# Reading a nanobody interface on the small subunit of N,N-dimethylformamidase

The target is the small subunit of N,N-dimethylformamidase from Burkholderiales, or possibly one domain of it.

Target sequence: MYEIQPEDAELLKHFRTTTTKNRPLKLNRLLNRLRMEPMAGKQVIVCTKPYSEYAIGRLGEGRGDPVELAPQRYAKLADAQWALLKIRWAIHSPYPWPSDLD

The site includes strand residues Q43, I56, G57 and R58, a loop running through E68 to Q72, helical residues K86, I87, A90 and I91, and a mostly looped stretch from S93 to D102. The binder is a nanobody (VHH).

Starting sequence: QLQLVESGGGLVQAGGSLRLSCTASGRTETMGWFRQGPGKEREFVALIVWKPRSTYYADSVKGRFTISRDNAKNTLYLQMNSLKSEDTAVYYCAAARRPVTFLSSLKYWGKGTRVTVSS

Co-folded model of the target and the binder:
């Protein structure tokens, strides 16, 4: 399992300006590490209105359990993705979120 | 072990204002307000996360209610303005020791304070 390094915070700025097709290898390695979590309680993006509203959800503990939604709503998918990245950084990284990315 | 004590509830006329307080006995990073009206399920009202500071409100209270916190006193506030009869409820303070995103992660709860809004 990849150990998150303090300099990995510098990679985060590239998240919004790259796509899955052209991301640097070091950024992809970091993103894969940040997505490593059990399926129970796994964070997902939920489309709450087609193409117009998104939320961050958490999968339930067992089959049939409802997805719990956080209270925040986003008009753009990219903003929900950015928010989810911040949440995953806070969960998996001992380093603070860079203040210049807020 | 972490205790939350609400205060400030009472009877108020519609259109009026009321300020609720909740004092925590220890460190909390997330605090919020919930309410349960007569014959209704408990519902989310407002949440504040400290560091980074973020606030969230239920649509039904946006623009009328303001959540705030005094870190030196470990005290959460809810300023309620332009009160309506549908705001009548028992208001509960809830908290978590860590920053949390999901409401189900709030594990500590107060006993509640009653707010009655009369027409």
């Amino acid at each position: 399992m990849y150990e998150i390094q303090p300099e990995d915070a510098e990679l985060l700025k590239h998240f919004r300006t790259t796509t899955t097709k052209n991301r640097p290898l070091k950024l992809n390695r970091l993103l894969n590490r940040l997505r490593m979590e059990p399926m129970a309680g796994k964070q997902v993006i939920v489309c709450t209105k087609p193409y117009s509203e998104y939320a961050i959800g958490r999968l339930g503990e067992g089959r049939g359990d409802p997805v719990e939604l956080a209270p925040q709503r986003y008009a753009k998918l990219a903003d929900a993705q950015w928010a989810l990245l911040k949440i995953r950084w806070a969960i998996h990284s001992p380093y603070p979120w860079p203040s210049d990315l807020d | 072990q972490l205790q939350l004590v609400e205060s400030g509830g009472g009877l108020v006329q519609a259109g009026g204002s009321l300020r609720l307080s909740c004092t925590a006995s220890g460190r909390t990073e997330t605090m919020g307000w919930f309410r349960q009206g007569p014959g209704k399920e408990r519902e989310f009202v407002a949440l504040i996360v400290w560091k980074p500071r973020s606030t969230y409100y239920a649509d039904s209270v946006k623009g009328r209610f303001t959540i705030s916190r005094d870190n030196a006193k470990n005290t959460l506030y809810l300023q309620m303005n332009s009160l309506k009869s549908e705001d009548t409820a028992v208001y509960y303070c809830a908290a978590a020791r860590r920053p949390v995103t999901f409401l189900s992660s709030l594990k500590y709860w107060g006993k509640g304070t009653r707010v009655t809004v009369s027409s």

Numbering is sequential along each chain and follows no antibody scheme. Each mutant is made from, and ranked against, the best design so far, called the parent sequence. All structures and all shifts in binding described here are computed, and none has been checked by measurement.

## L103R

Problem: Is L103R, which puts a positive charge in the binder's third variable loop (CDR3), likely to strengthen binding?

Solution: No, it is predicted to be about neutral. Neither the leucine nor the arginine version has a reliable placement on the target, so contacts cannot explain the tie. The starting design remains the parent sequence.

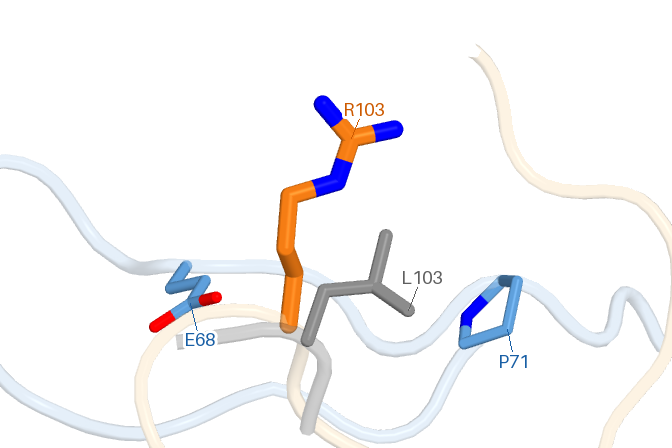
L103R is shown with target E68 and P71, with the old side chain in gray, the new one in orange and target residues in blue. The close-ups each come from a single predicted structure, whose polar contacts are dashed; the text goes by what most predictions agree on, which may be fewer bonds.

## L103H

Problem: Does L103H weaken or strengthen the binder's association with the target?

Solution: It is predicted to weaken it. Histidine puts a polar ring in place of a branched hydrocarbon, but the binding geometry is uncertain for both, leaving the cause open. L103 stays.

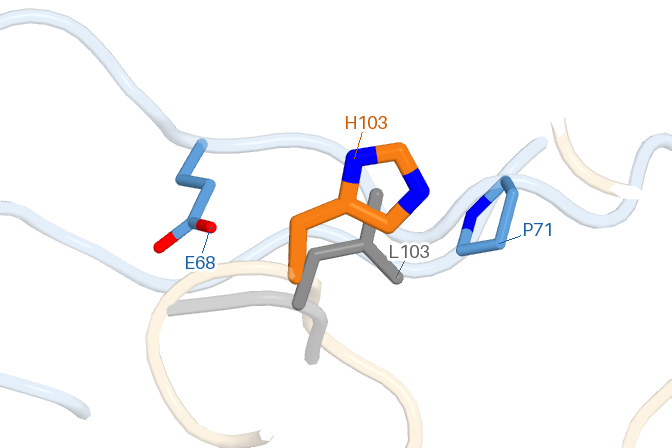
L103H is shown with target E68 and P71.

## S105D

Problem: After S105D, further along CDR3, does the binder attach better than before?

Solution: Yes, it is predicted to attach better. With serine the binder has no dependable position on the target; with aspartate it has one, and D105 forms a salt bridge with target R58. Pairing a negative carboxylate with the positive arginine plausibly helps locate the loop. S105D becomes part of the parent sequence.

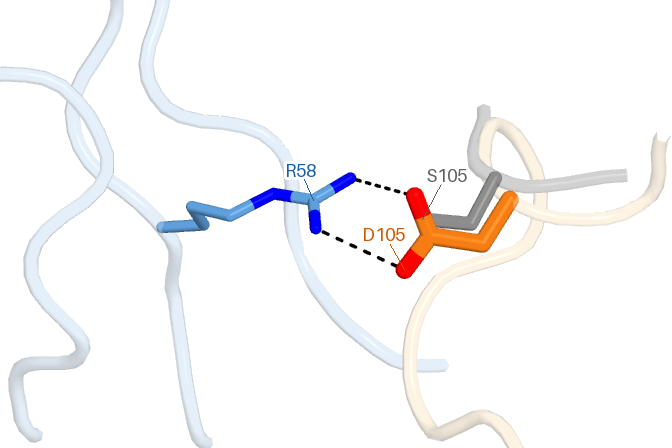
S105D is shown with target R58.

## F102N

Problem: Where does F102N, also in CDR3, land relative to the parent sequence?

Solution: Far below it in predicted binding. Binder F102 lies against target Q43, I56, G57, R58, E68, L69 and A70, spanning strand and loop. Even the charged members of this patch have carbon stems on which a flat ring can rest. The smaller, polar asparagine probably cannot cover that surface, and the mutant has no reliable placement. F102 stays.

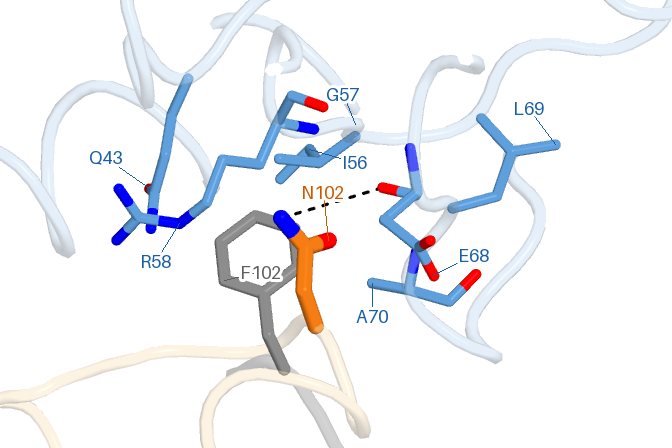
F102N is shown with target Q43, I56 to R58 and E68 to A70.

## F102D

Problem: Is F102D likely to strengthen binding?

Solution: No, it is predicted to weaken it greatly. The phenyl ring's broad packing goes, and no clear binding geometry remains. Although target R58 offers a positive charge, target E68 borders the same patch, and burying a carboxylate is costly. Since neutral asparagine also fares badly, losing the ring is the simplest inference. The change is dropped.

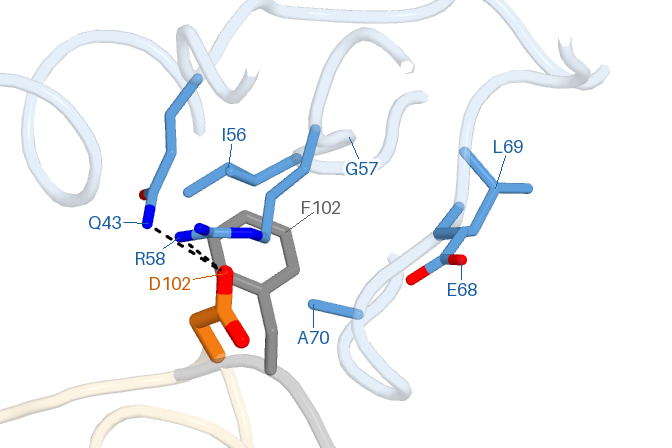
F102D is shown with target Q43, I56 to R58 and E68 to A70.

## L103Y

Problem: Does L103Y weaken or strengthen the association?

Solution: It sharply weakens the predicted association. In the parent sequence, binder L103 rests on target P71 and makes a backbone hydrogen bond to target E68. With tyrosine, the binder can no longer be placed with confidence. A rigid ring may fit poorly here, which would agree with histidine's loss and flexible arginine's tie, though both are judged without S105D. L103 stays.

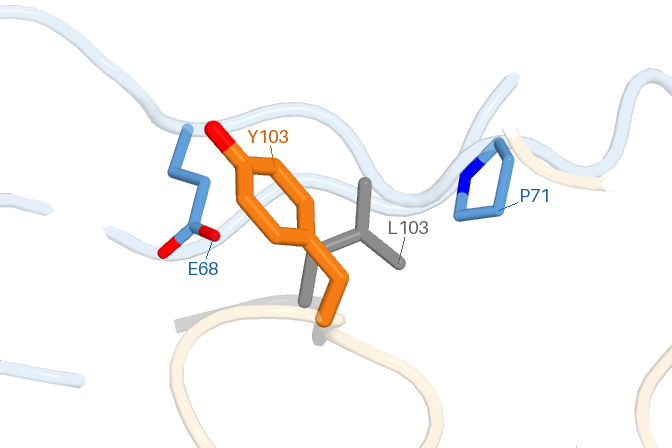
L103Y is shown with target E68 and P71.

## D105Q

Problem: After D105Q, does the binder hold the target better?

Solution: No, it is expected to hold less well. Uncharged glutamine cannot reproduce the salt bridge from binder D105 to target R58, and the geometry becomes uncertain, as it is with serine. This parent sequence appears to depend on the charge pair, and it keeps D105.

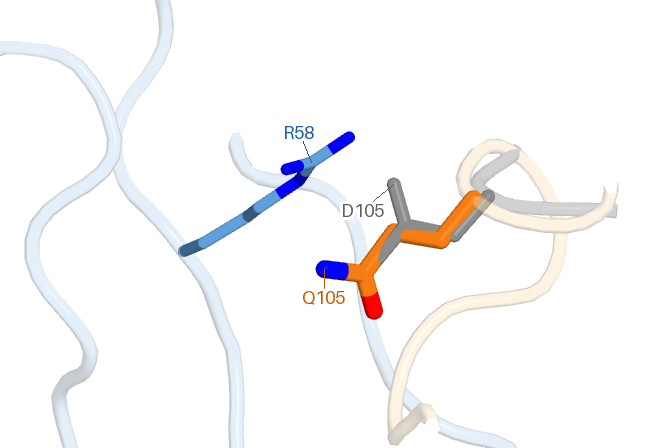
D105Q is shown with target R58.

## W50I

Problem: Where does W50I, in the binder's second variable loop (CDR2), land relative to the parent sequence?

Solution: On par in predicted binding. Neither tryptophan nor isoleucine keeps a consistent contact with the target, which probably explains why so large a difference in size matters so little. W50 is retained.

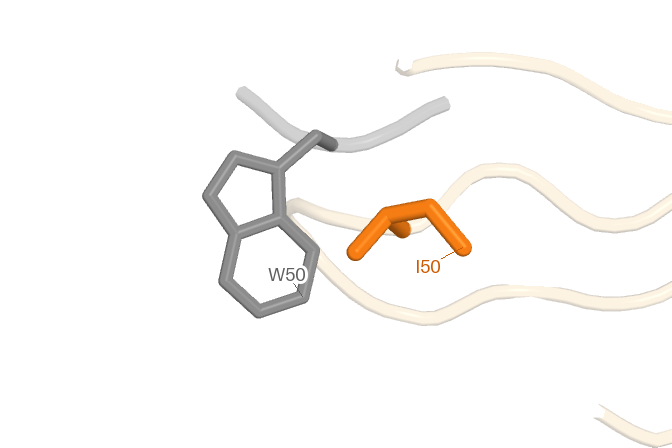
W50I is shown with no target residue near enough to draw.

## F102W

Problem: Is F102W, which enlarges the aromatic side chain, likely to strengthen binding?

Solution: No, the prediction is weaker binding. Tryptophan still lies against target I56, G57, R58, L69 and A70, but lacks phenylalanine's contacts with Q43 and E68. The double ring apparently matches the patch less well, so more hydrophobic surface need not mean better packing. F102 stays.

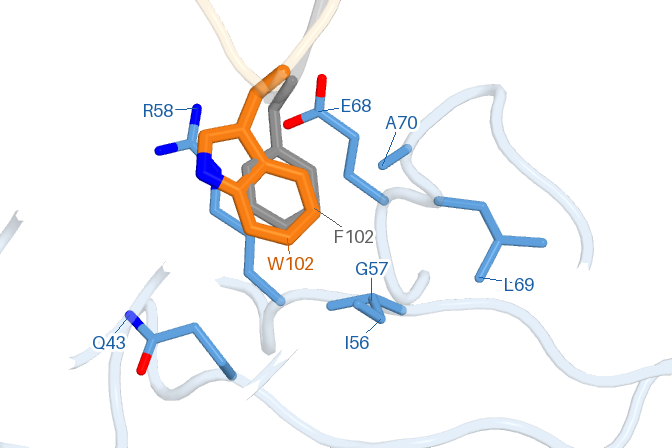
F102W is shown with target Q43, I56 to R58 and E68 to A70.

## P52I

Problem: Does P52I, in CDR2, weaken or strengthen the association?

Solution: It is predicted to strengthen it greatly. Proline makes no lasting target contact, whereas isoleucine nestles against target K86, I87 and A90 on the helix and W97 beyond it. A branched hydrocarbon suits this largely nonpolar surface, which includes the lysine's long stem.

The whole binder also shifts. Its K51 gains packing against target A90 and hydrogen bonds to the backbones of A90 and S93. In exchange, binder Y56 leaves target P71, and binder S104 loses a backbone hydrogen bond to target E68. The gain probably comes from a second hydrophobic anchor, perhaps helped by releasing proline's backbone constraint. The parent sequence is now P52I+S105D.

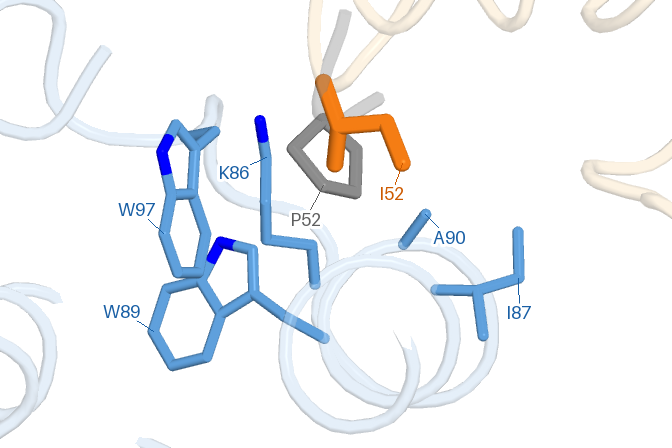
P52I is shown with target K86, I87, W89, A90 and W97, with the old binder overlaid on the new pose.

## F102H

Problem: After F102H, does the binder attach better than before?

Solution: No, it is predicted to attach less well. Histidine keeps much of phenylalanine's packing but loses that against target Q43 and G57. It adds hydrogen bonds to the backbones of target I56, E68 and A70, while binder T101 gains one to target Q43. Polar groups must give up bonds to water to make these, so they may not repay the lost packing. F102 stays.

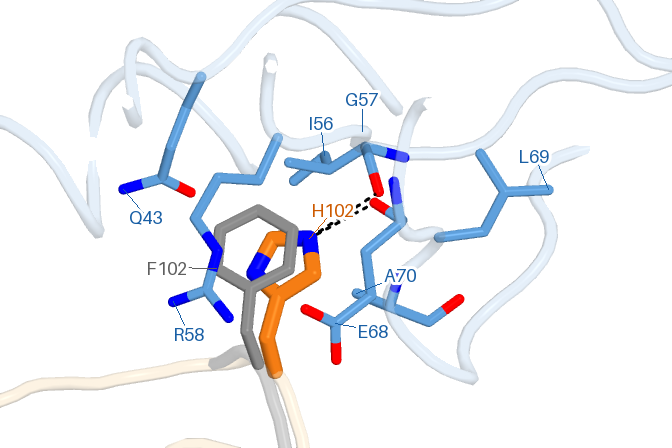
F102H is shown with target Q43, I56 to R58 and E68 to A70.

## V100T

Problem: Where does V100T, in CDR3, land relative to the parent sequence?

Solution: Above it in predicted binding. Valine only grazes target I87, and threonine brushes both I87 and R58. The change keeps the branched shape and swaps a methyl for a hydroxyl, which may suit a partly exposed position, but such light contacts do not really explain the gain. The parent sequence becomes P52I+V100T+S105D.

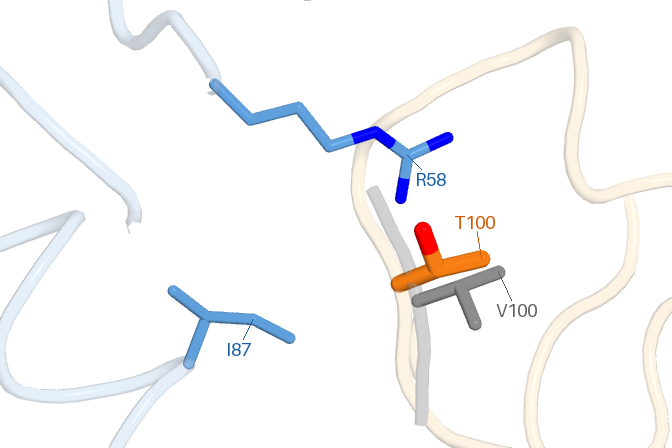
V100T is shown with target R58 and I87.

## D105W

Problem: Is D105W likely to strengthen binding?

Solution: No, it is expected to weaken it. Tryptophan leans on target R58 in place of the salt bridge. Binder S104 regains its backbone hydrogen bond to target E68, but binder R53 loses its packing against target S99. Added bulk together with lost charge may be more than this position accommodates. D105 stays.

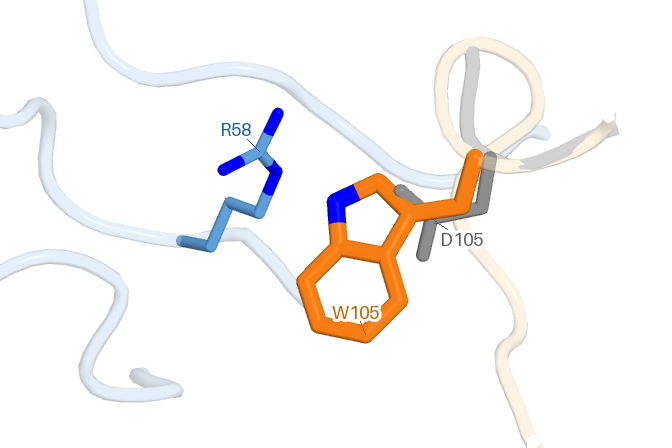
D105W is shown with target R58.

## S104R

Problem: Does S104R, in CDR3, weaken or strengthen the association?

Solution: It is predicted to do neither. Serine hydrogen-bonds to target R58 and E68, while arginine simply lies against E68, with no salt bridge despite the opposite charges. Binder P99 also picks up contact with target I91. Either serine's bonds are worth little or the new packing offsets their loss. S104 is retained.

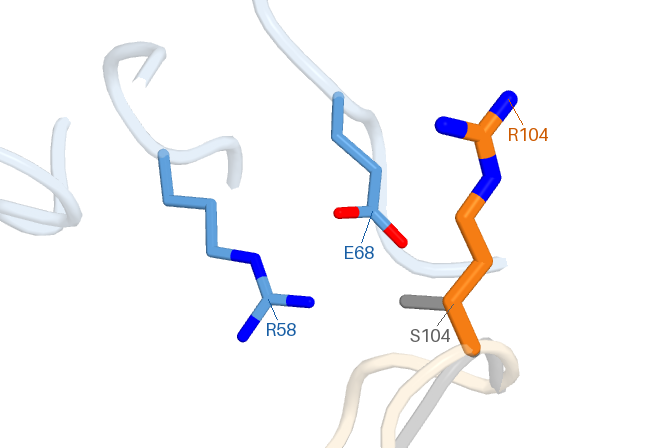
S104R is shown with target R58 and E68.

## F102Y

Problem: After F102Y, does the binder hold the target better?

Solution: No, its predicted hold is about as before. Tyrosine preserves phenylalanine's packing except against target I56, and adds hydrogen bonds to target Q43 and the backbone of G57. The six-membered ring they share probably does most of the work, with no net benefit from the hydroxyl. F102 stays.

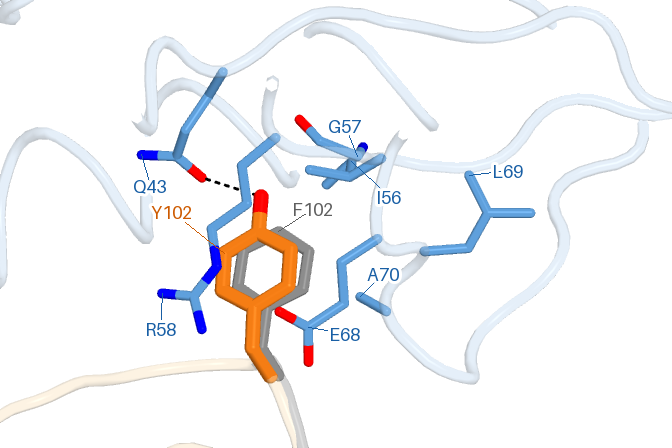
F102Y is shown with target Q43, I56 to R58 and E68 to A70.

## D105Q alongside P52I+V100T

Problem: Where does D105Q land now that the parent sequence also carries P52I+V100T?

Solution: On par in predicted binding. The salt bridge gives way to glutamine resting against target R58. Binder P99 gains contact with target I91, and binder S104 gains a backbone hydrogen bond to target E68.

The same change is a loss in the earlier parent sequence. The interface now seems well enough supported elsewhere to spare the charge pair, so a change has to be judged in its sequence context. With no gain from glutamine, D105 is kept.

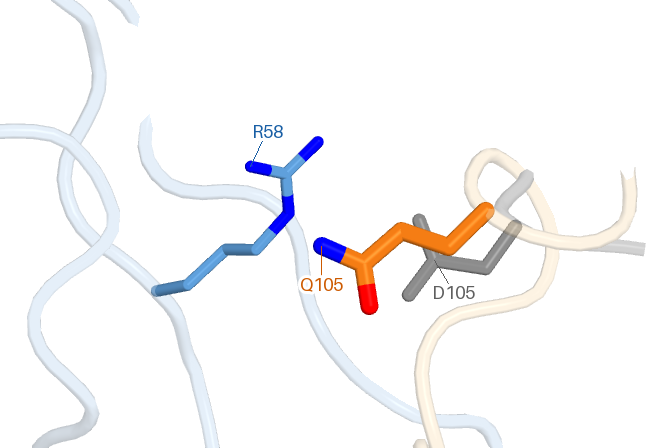
D105Q is shown with target R58.

## F102P

Problem: Is F102P likely to strengthen binding?

Solution: No, predicted binding is far weaker. Of the whole patch under phenylalanine, proline reaches only target R58, and a new contact between binder P99 and target I91 does not compensate. Proline is probably too compact to span the patch and may also distort the loop. Even with I52 present, the aromatic ring appears necessary, and F102 stays.

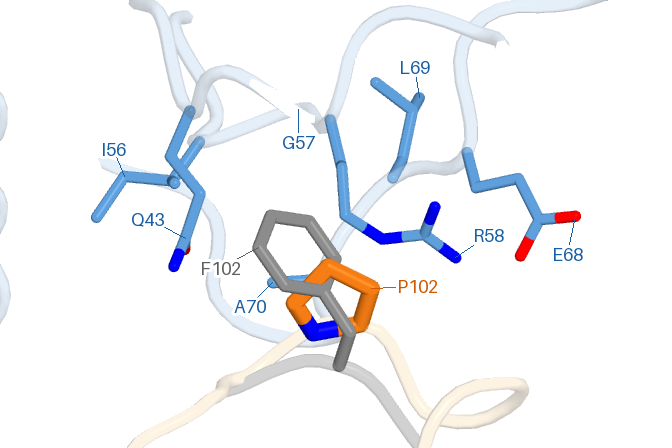
F102P is shown with target Q43, I56 to R58 and E68 to A70.

## S104G

Problem: Does S104G weaken or strengthen the association?

Solution: Neither, by the prediction. Glycine gives up serine's hydrogen bonds to target R58 and E68 and only skims E68. Binder P99 gains packing against target I91, while binder R53 loses it against target S99. Together with the arginine mutant, this suggests that serine's side chain is dispensable. The parent sequence is unchanged.

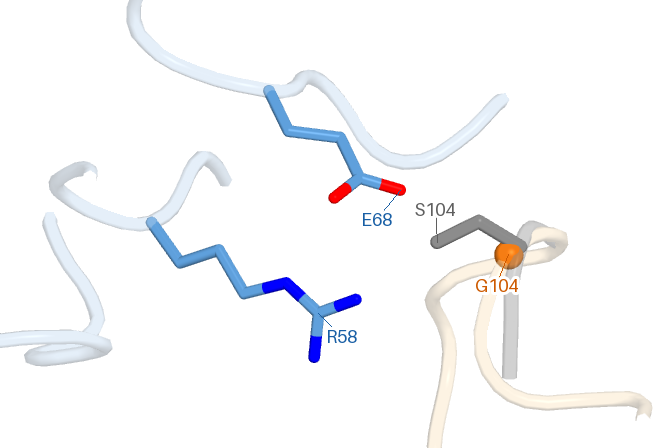
S104G is shown with target R58 and E68.

## The resulting design

The top-ranked design is P52I+V100T+S105D. Its predicted binding is far better than that of the starting design, and its interface is modelled with confidence.

Final sequence: QLQLVESGGGLVQAGGSLRLSCTASGRTETMGWFRQGPGKEREFVALIVWKIRSTYYADSVKGRFTISRDNAKNTLYLQMNSLKSEDTAVYYCAAARRPTTFLSDLKYWGKGTRVTVSS

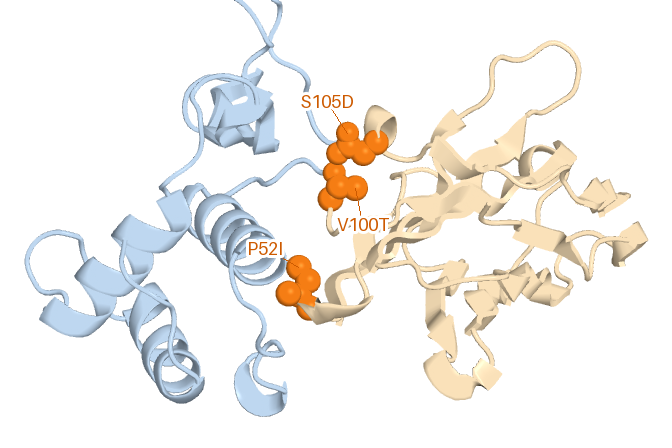
The whole final complex is shown with the target in pale blue, the binder in pale orange and the side chains changed by P52I+V100T+S105D as orange spheres.

## What this target wants from a binder

The predictions favor two hydrophobic anchors. Binder position 102 needs a six-membered aromatic ring, phenylalanine or tyrosine, across the target patch around G57, R58 and L69. Position 52 does far better with isoleucine than with proline, resting against target K86, I87, A90 and W97. Beside it, binder K51 hydrogen-bonds to the target backbone, binder R53 pairs with target D102, and binder S54 hydrogen-bonds to target K86, though no mutant tests these three directly.

Around the anchors, the predictions favor threonine over valine at binder position 100, leucine at 103 against target P71, and aspartate at 105 opposite target R58. Glutamine matches that aspartate only with I52 and T100 in place. Positions 50 and 104 tolerate the changes tried.

The changes to avoid, by these predictions, are above all asparagine, aspartate or proline at binder position 102 and tyrosine at 103. Histidine at either position and tryptophan at 102 or 105 carry smaller but clear costs. Extra hydrogen bonds at position 102 bring no predicted advantage over a ring that already fits.